Researcher: The target is an anti-sigma factor antagonist from Micromonospora.

Target sequence: MGQHSDRFHVEITVGDQVVDVRAVGEIDIATVGSFRAALWAAPARPLLRLDLSGVRVLSAAAVRTLIAAHLRVRARGGELVLVDPDPVVARVLRAAGLHRVLPVRQSATVATAGVTELVPA

Starting nanobody, numbered sequentially along the chain: EVQLVESGGGLVQAGGSLRLSCAASGFTIDDKYTYWYRQAPGKEREWVAAIRPDGSTNYADSVKGRFTISRDNSKNTVYLQMNSLKPEDTAVYYCNVAKFEDYVIYESYWGQGTQVTVSS

Backbone model:
Amino acid sequence: MGQHSDRFHVEITVGDQVVDVRAVGEIDIATVGSFRAALWAAPARPLLRLDLSGVRVLSAAAVRTLIAAHLRVRARGGELVLVDPDPVVARVLRAAGLHRVLPVRQSATVATAGVTELVPA
Amino acid sequence: EVQLVESGGGLVQAGGSLRLSCAASGFTIDDKYTYWYRQAPGKEREWVAAIRPDGSTNYADSVKGRFTISRDNSKNTVYLQMNSLKPEDTAVYYCNVAKFEDYVIYESYWGQGTQVTVSS
């Protein structure tokens, strides 16, 4: 179930192995509570895939939320991966050192095998 | 043939213990993540415990301190030791084994489940 607002919303898709969370808009002091609530609502699965391709703003509060989410996902036996940040958001993640704590990847499709491959950002 | 079989379930009184087994054939478990899930009638499947390739373990809050997941690579089997069982632990317990490479799931296997019933 996604949250909706003019500035920010989240879409969650729950699979047997993967929870896909797609965040869209600005994640700042006014919206980070909704972002955290959506991440915490995700059931435990081996992989939580957070799609950042629709995120335009990633604040310091959002970075702290991502660190907390990483620890929570690992405490539940899973792995958190950040997927498809645009260059501005990727720079924020790198400046915060988050790329050394969390995997950050770009989507790619391997045509010969039909397997979606994630590549380093 | 690839197969994952849970066993060890049964009927037990509250406060009792059971040891579940998840035996793999056709693949090895030592480099894979293993998860135990459970599903009570009319409820969604919930995560219970996990063991990573490096041997580190994690537990749901509802079972922490009572359940222990372990792996015996020589028997290609993962165990769930369940102590101090409560009626709320009644469920079908499922074993899931998954291999990740670079955060893509390449292998995923599920057992058919084993029933655990805890009477008061």

Modeller: Every structure and binding effect discussed here is a computational prediction, not a measurement.

Researcher: Does binding survive the nanobody edit R to S at position 52 intact?

Modeller: No, it is predicted to weaken sharply. R52, in CDR2, forms a salt bridge with target E79, hydrogen-bonds to the backbone of target R74 and G78, and rests against G77. The serine mutant cannot be placed reliably, perhaps because so short a side chain cannot span those partners. The starting design remains the running best.

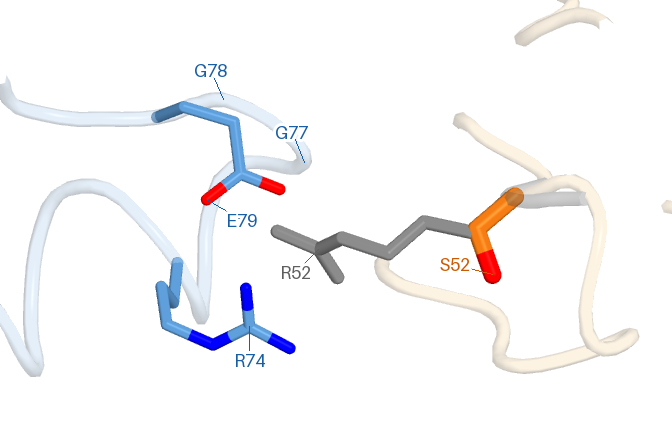
R to S at position 52, overlaid on the earlier pose, with the old side chain gray, the new one orange, and target R74, G77, G78 and E79 blue. Dashes in these pictures mark polar contacts in a single prediction; a bond that most other predictions lack is treated as absent in the text.

Researcher: Suppose someone changes Y to R at position 106. Is that an upgrade for binding?

Modeller: Yes, a predicted upgrade. This CDR3 tyrosine has no stable contact with the target, whereas arginine forms a salt bridge with target E117. Pairing with that acidic side chain probably explains the gain, and the mutant becomes the running best.

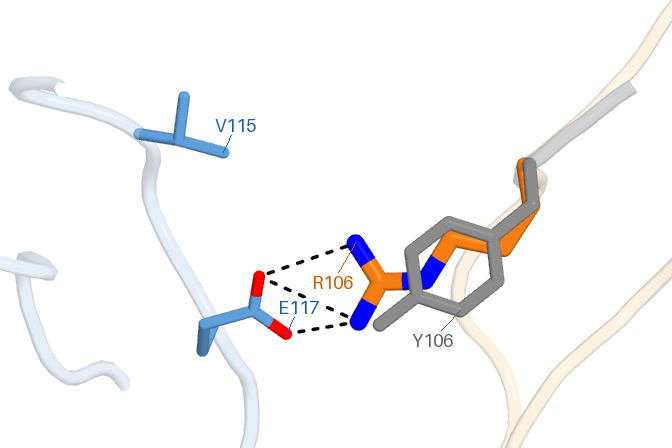
Y to R at position 106, with target V115 and E117.

Researcher: What would you expect Y to R at position 35 to do to binding strength, if anything?

Modeller: I would expect it to weaken binding greatly. Y35, in CDR1, lies against target P46 and G77 and hydrogen-bonds to the G77 backbone. With arginine, no dependable bound arrangement emerges. A flexible, charged side chain may be a poor match for this proline and glycine surface. Y35 stays.

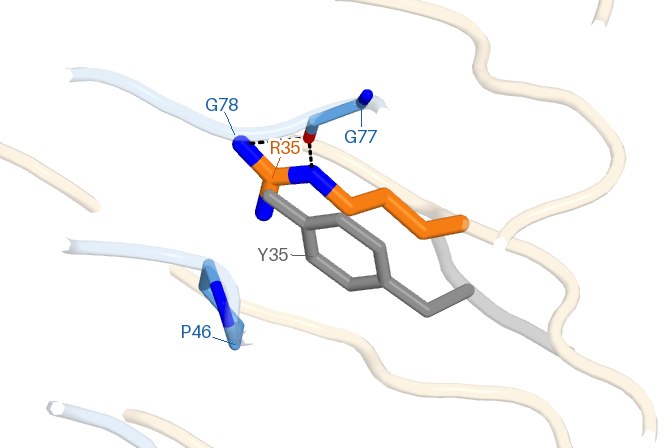
Y to R at position 35, with target P46, G77 and G78.

Researcher: Does binding hold up under K to R at position 99 together with R to Y at position 106?

Modeller: No, predicted binding weakens. Neither residue at CDR3 position 99 engages the target consistently. Restoring Y106 removes the salt bridge to target E117, and binder Y35 also loses its packing against target G77. The missing bridge fits the earlier result at 106, though the effect of R99 is not isolated. Neither edit is kept.

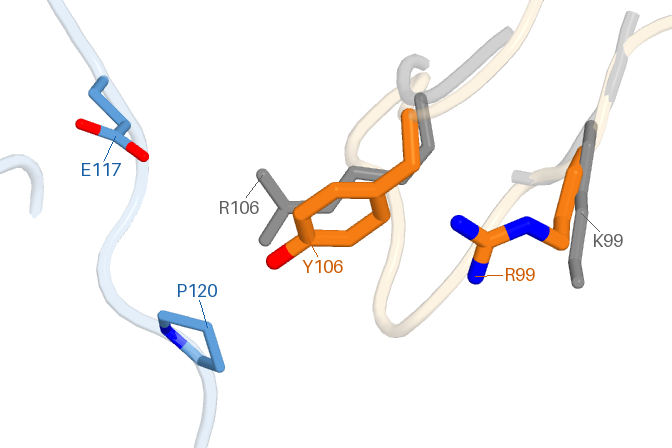
K to R at position 99 and R to Y at position 106, with target E117 and P120.

Researcher: Would S to A at position 108 be an upgrade?

Modeller: Yes, modelled binding improves. S108, in CDR3, touches target Q17 and hydrogen-bonds to it, while alanine keeps only the packing. Elsewhere, binder Y103 gains contact with target L47 and binder I105 with target V18, although binder R45 approaches the like-charged target R45. Better nonpolar packing along the loop may outweigh the lost bond. A108 joins R106 in the running best.

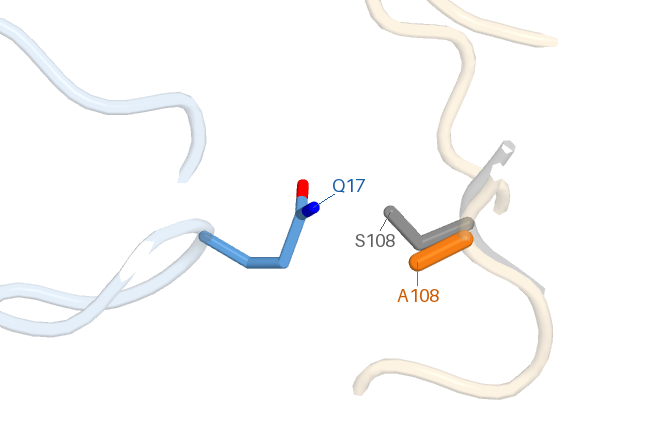
S to A at position 108, with target Q17.

Researcher: What do you expect from N to D at position 58?

Modeller: Much weaker binding, according to the prediction. N58, in CDR2, hydrogen-bonds to the backbone of target A75 and fits against A75, R76 and G77. Aspartate only grazes target R74, and binder R45 loses a salt bridge to target D16. Asparagine can donate a hydrogen bond to a backbone carbonyl and aspartate cannot, which may matter more than the positive charges nearby. N58 stays.

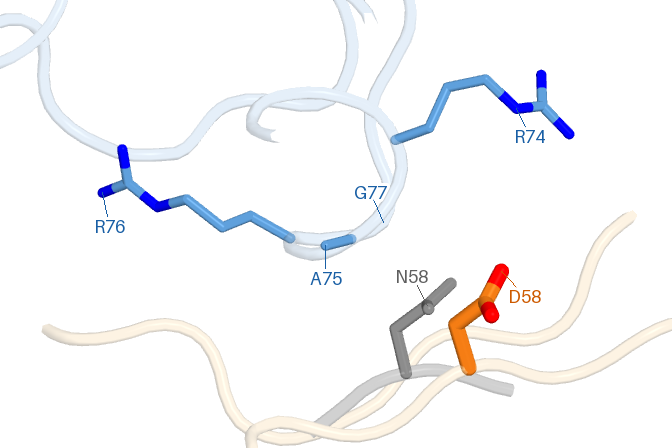
N to D at position 58, with target R74, A75, R76 and G77.

Researcher: Does binding survive Y to D at position 103 intact?

Modeller: No, computed binding falls steeply. Y103, in CDR3, covers target L47, E79, V81, P103 and R105, of which aspartate retains only V81 and R105. The binder shifts, separating its V104 from target L118 and its R106 from target E117. This partly hydrophobic patch seems to need a broad ring more than a small charged group. The edit is dropped.

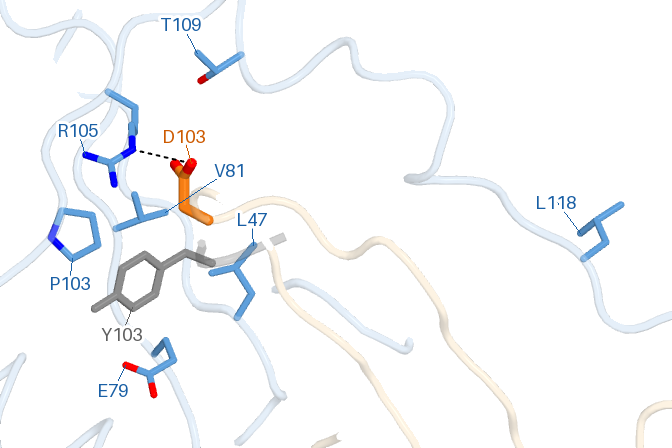
Y to D at position 103, with target L47, E79, V81, P103, R105 and L118.

Researcher: Suppose the edit is Y to I at position 35. Is that an upgrade?

Modeller: No, more of a wash in predicted binding. Isoleucine gives up the tyrosine's packing and hydrogen bond at target G77, but sits against target R45 and P46. Binder W47 gains a hydrogen bond to the target R76 backbone, and binder A98 reaches P46. Unlike arginine, a nonpolar substitute appears acceptable here. The running best keeps Y35.

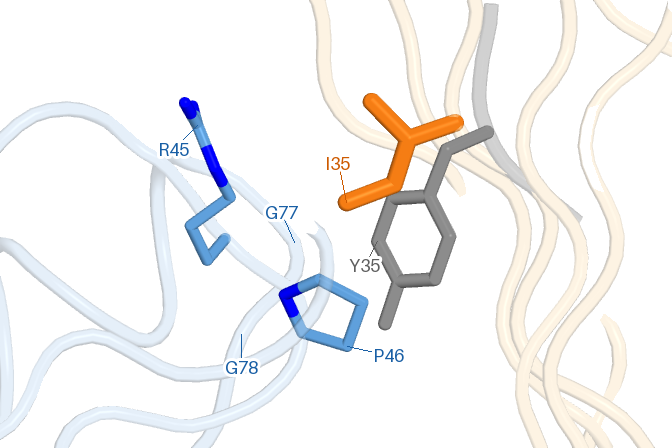
Y to I at position 35, with target R45, P46, G77 and G78.

Researcher: What should N to L at position 58, combined with A to Y at position 98, do to binding?

Modeller: Probably weaken it, the prediction says. Leucine still touches target A75 and G77 but cannot make the backbone hydrogen bond. In CDR3, A98 only brushes target Q17, while Y98 leans on target P46. Despite some new contacts elsewhere, binder Y33 loses target E79, and binder Y35 loses its bond to target G77. The blame cannot be assigned to either edit, and both are discarded.

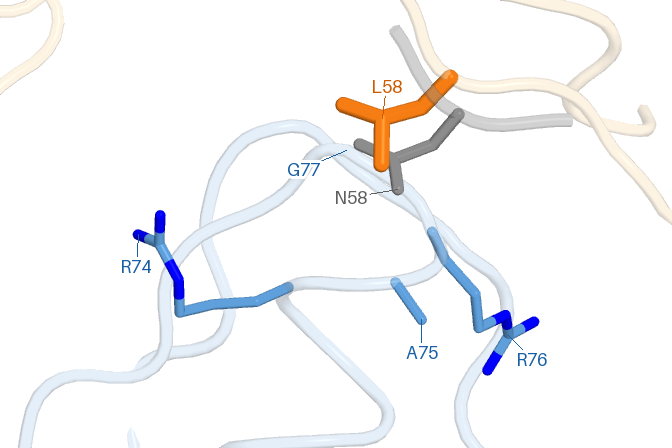
N to L at position 58, with target R74, A75, R76 and G77.

Researcher: Does binding survive D to N at position 102 plus Y to F at position 103?

Modeller: Yes, and it is predicted to improve. In CDR3, N102 replaces a salt bridge to target R105 with a hydrogen bond, and also bonds to the target L118 backbone. F103 keeps the ring's contacts except target E79, which binder F100 now touches. This mutant alone cannot show which edit helps. Both enter the running best.

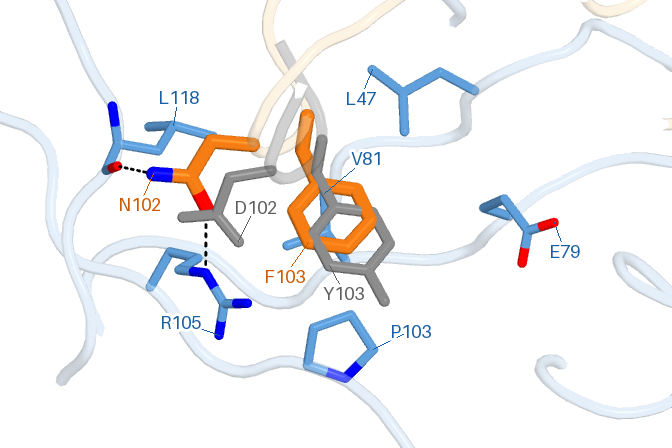
D to N at position 102 and Y to F at position 103, with target L47, E79, V81, P103, R105 and L118.

Researcher: Would swapping F to W at position 100 be an upgrade?

Modeller: No, a large predicted downgrade. Either ring at this CDR3 position contacts target P46, L47 and E79, but with tryptophan, binder Y33 loses its hold on P46 and E79. The bulkier ring may crowd out that tyrosine while adding no partner of its own. F100 stays.

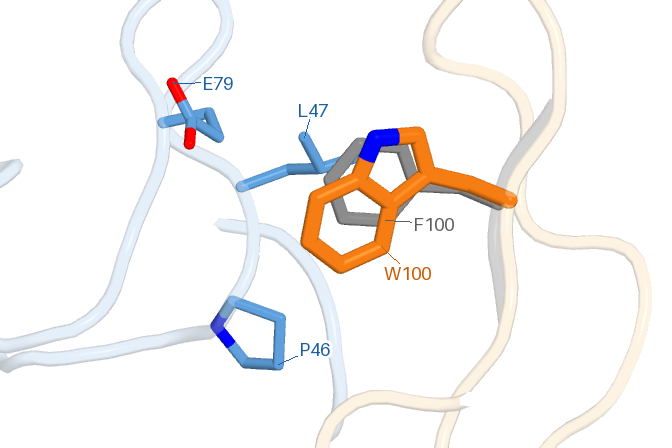
F to W at position 100, with target P46, L47 and E79.

Researcher: How would you expect Y to F at position 33 to affect binding, if at all?

Modeller: I would expect weaker binding. Y33, in CDR1, rests on target P46 and E79 and hydrogen-bonds to E79. Phenylalanine merely skims target G77, and binder Y35 and Y37 lose contacts with target A44. The hydroxyl plausibly holds the ring in place, so the running best retains it.

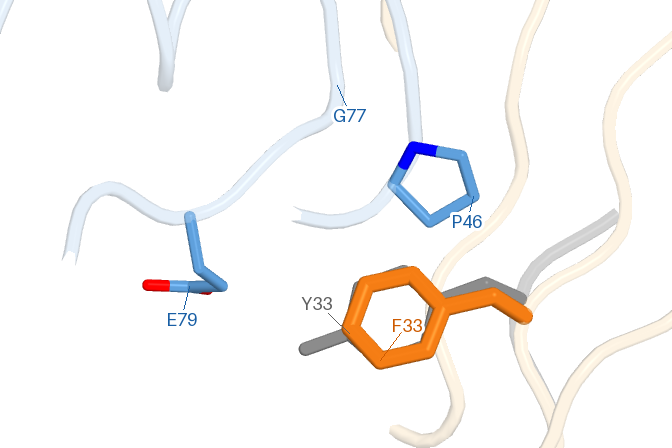
Y to F at position 33, with target P46, G77 and E79.

Researcher: Does binding come through V to R at position 104 intact?

Modeller: Yes, intact, at about the same predicted strength. V104, in CDR3, nestles against target E117 and L118, while arginine instead hydrogen-bonds to the target T116 backbone. Binder F100 and N102 gain contacts, but binder Y33 and R52 lose their bonds to target E79. The gains and losses may cancel. V104 stays.

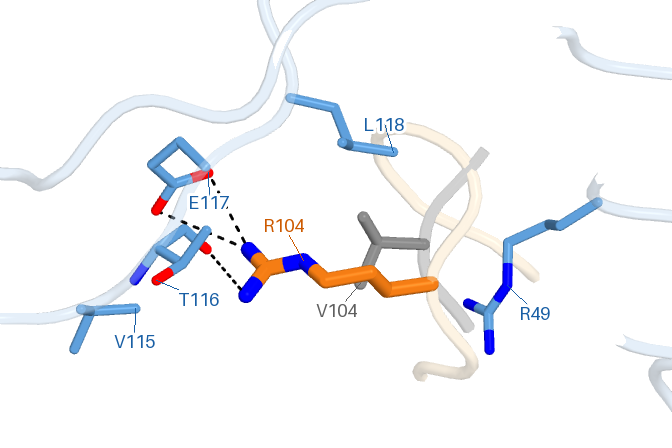
V to R at position 104, with target R49, V115, T116, E117 and L118.

Researcher: Suppose someone changes Y to R at position 59. An upgrade?

Modeller: No, computed binding is about level. Neither side chain at this CDR2 position makes lasting contact with the target, which probably explains the indifference. The running best is unchanged.

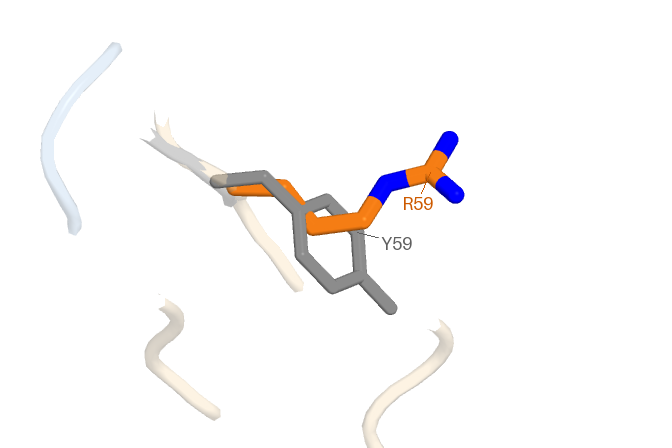
Y to R at position 59, with no target residue near enough to draw.

Researcher: What would you expect F to Y at position 103 to do?

Modeller: Probably nothing much to predicted binding. Both rings cover target L47, V81, P103 and R105, and the tyrosine mutant adds a backbone hydrogen bond with target R49. Since either ring serves, the earlier paired gain likely comes from D to N at position 102. F103 stays.

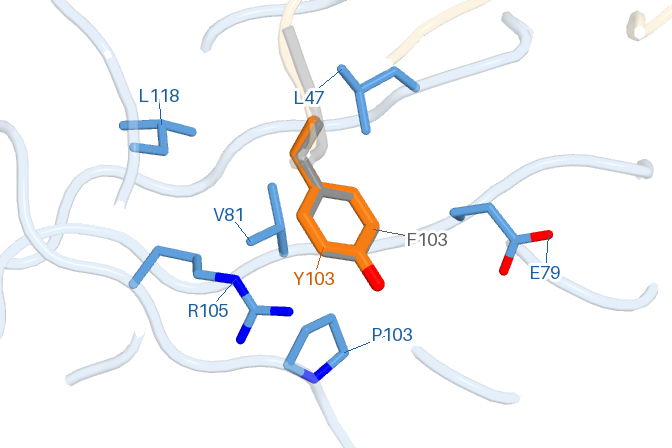
F to Y at position 103, with target L47, E79, V81, P103, R105 and L118.

Researcher: Does binding survive N to W at position 58 intact?

Modeller: No, modelled binding is far weaker. Tryptophan spreads across target R74, A75, R76 and G77 but loses the hydrogen bond to the A75 backbone, and binder F100 moves off target E79. Aspartate and leucine also lack that bond, suggesting that extra bulk cannot replace a well-placed amide. The edit is dropped.

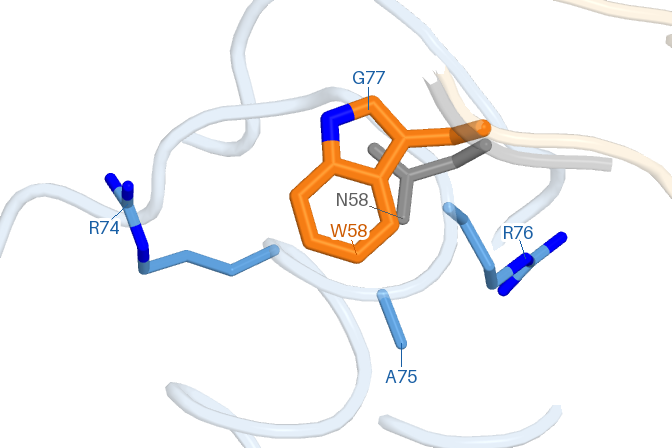
N to W at position 58, with target R74, A75, R76 and G77.

Researcher: Which design is best overall?

Modeller: The one carrying D to N at position 102, Y to F at position 103, Y to R at position 106 and S to A at position 108. It is predicted to bind far better than the starting nanobody.

Its sequence: EVQLVESGGGLVQAGGSLRLSCAASGFTIDDKYTYWYRQAPGKEREWVAAIRPDGSTNYADSVKGRFTISRDNSKNTVYLQMNSLKPEDTAVYYCNVAKFENFVIREAYWGQGTQVTVSS

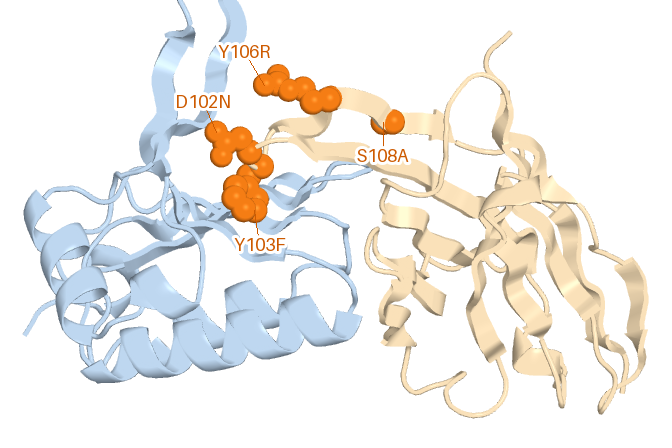
The final complex, with the target pale blue, the binder pale orange, and side chains that differ from the start as orange spheres.

Researcher: What does this target want from a binder?

Modeller: Along the target stretch from R74 to E79, the predictions favor binder side chains that make specific polar bonds: arginine at 52, asparagine at 58 and tyrosine at 33. Against target P46, they favor tyrosine or isoleucine at binder position 35 and phenylalanine at 100.

In the rest of CDR3, they favor a neutral amide at 102 beside target R105 and L118, an aromatic ring at 103 over target L47 and V81, arginine at 106 for target E117, and a small alanine at 108 against target Q17. Binder positions 59 and 104 accept arginine without predicted benefit.

The predictions argue against shortening R52, replacing N58, removing the Y33 hydroxyl, enlarging F100 to tryptophan, or placing arginine at 35 or aspartate at 103.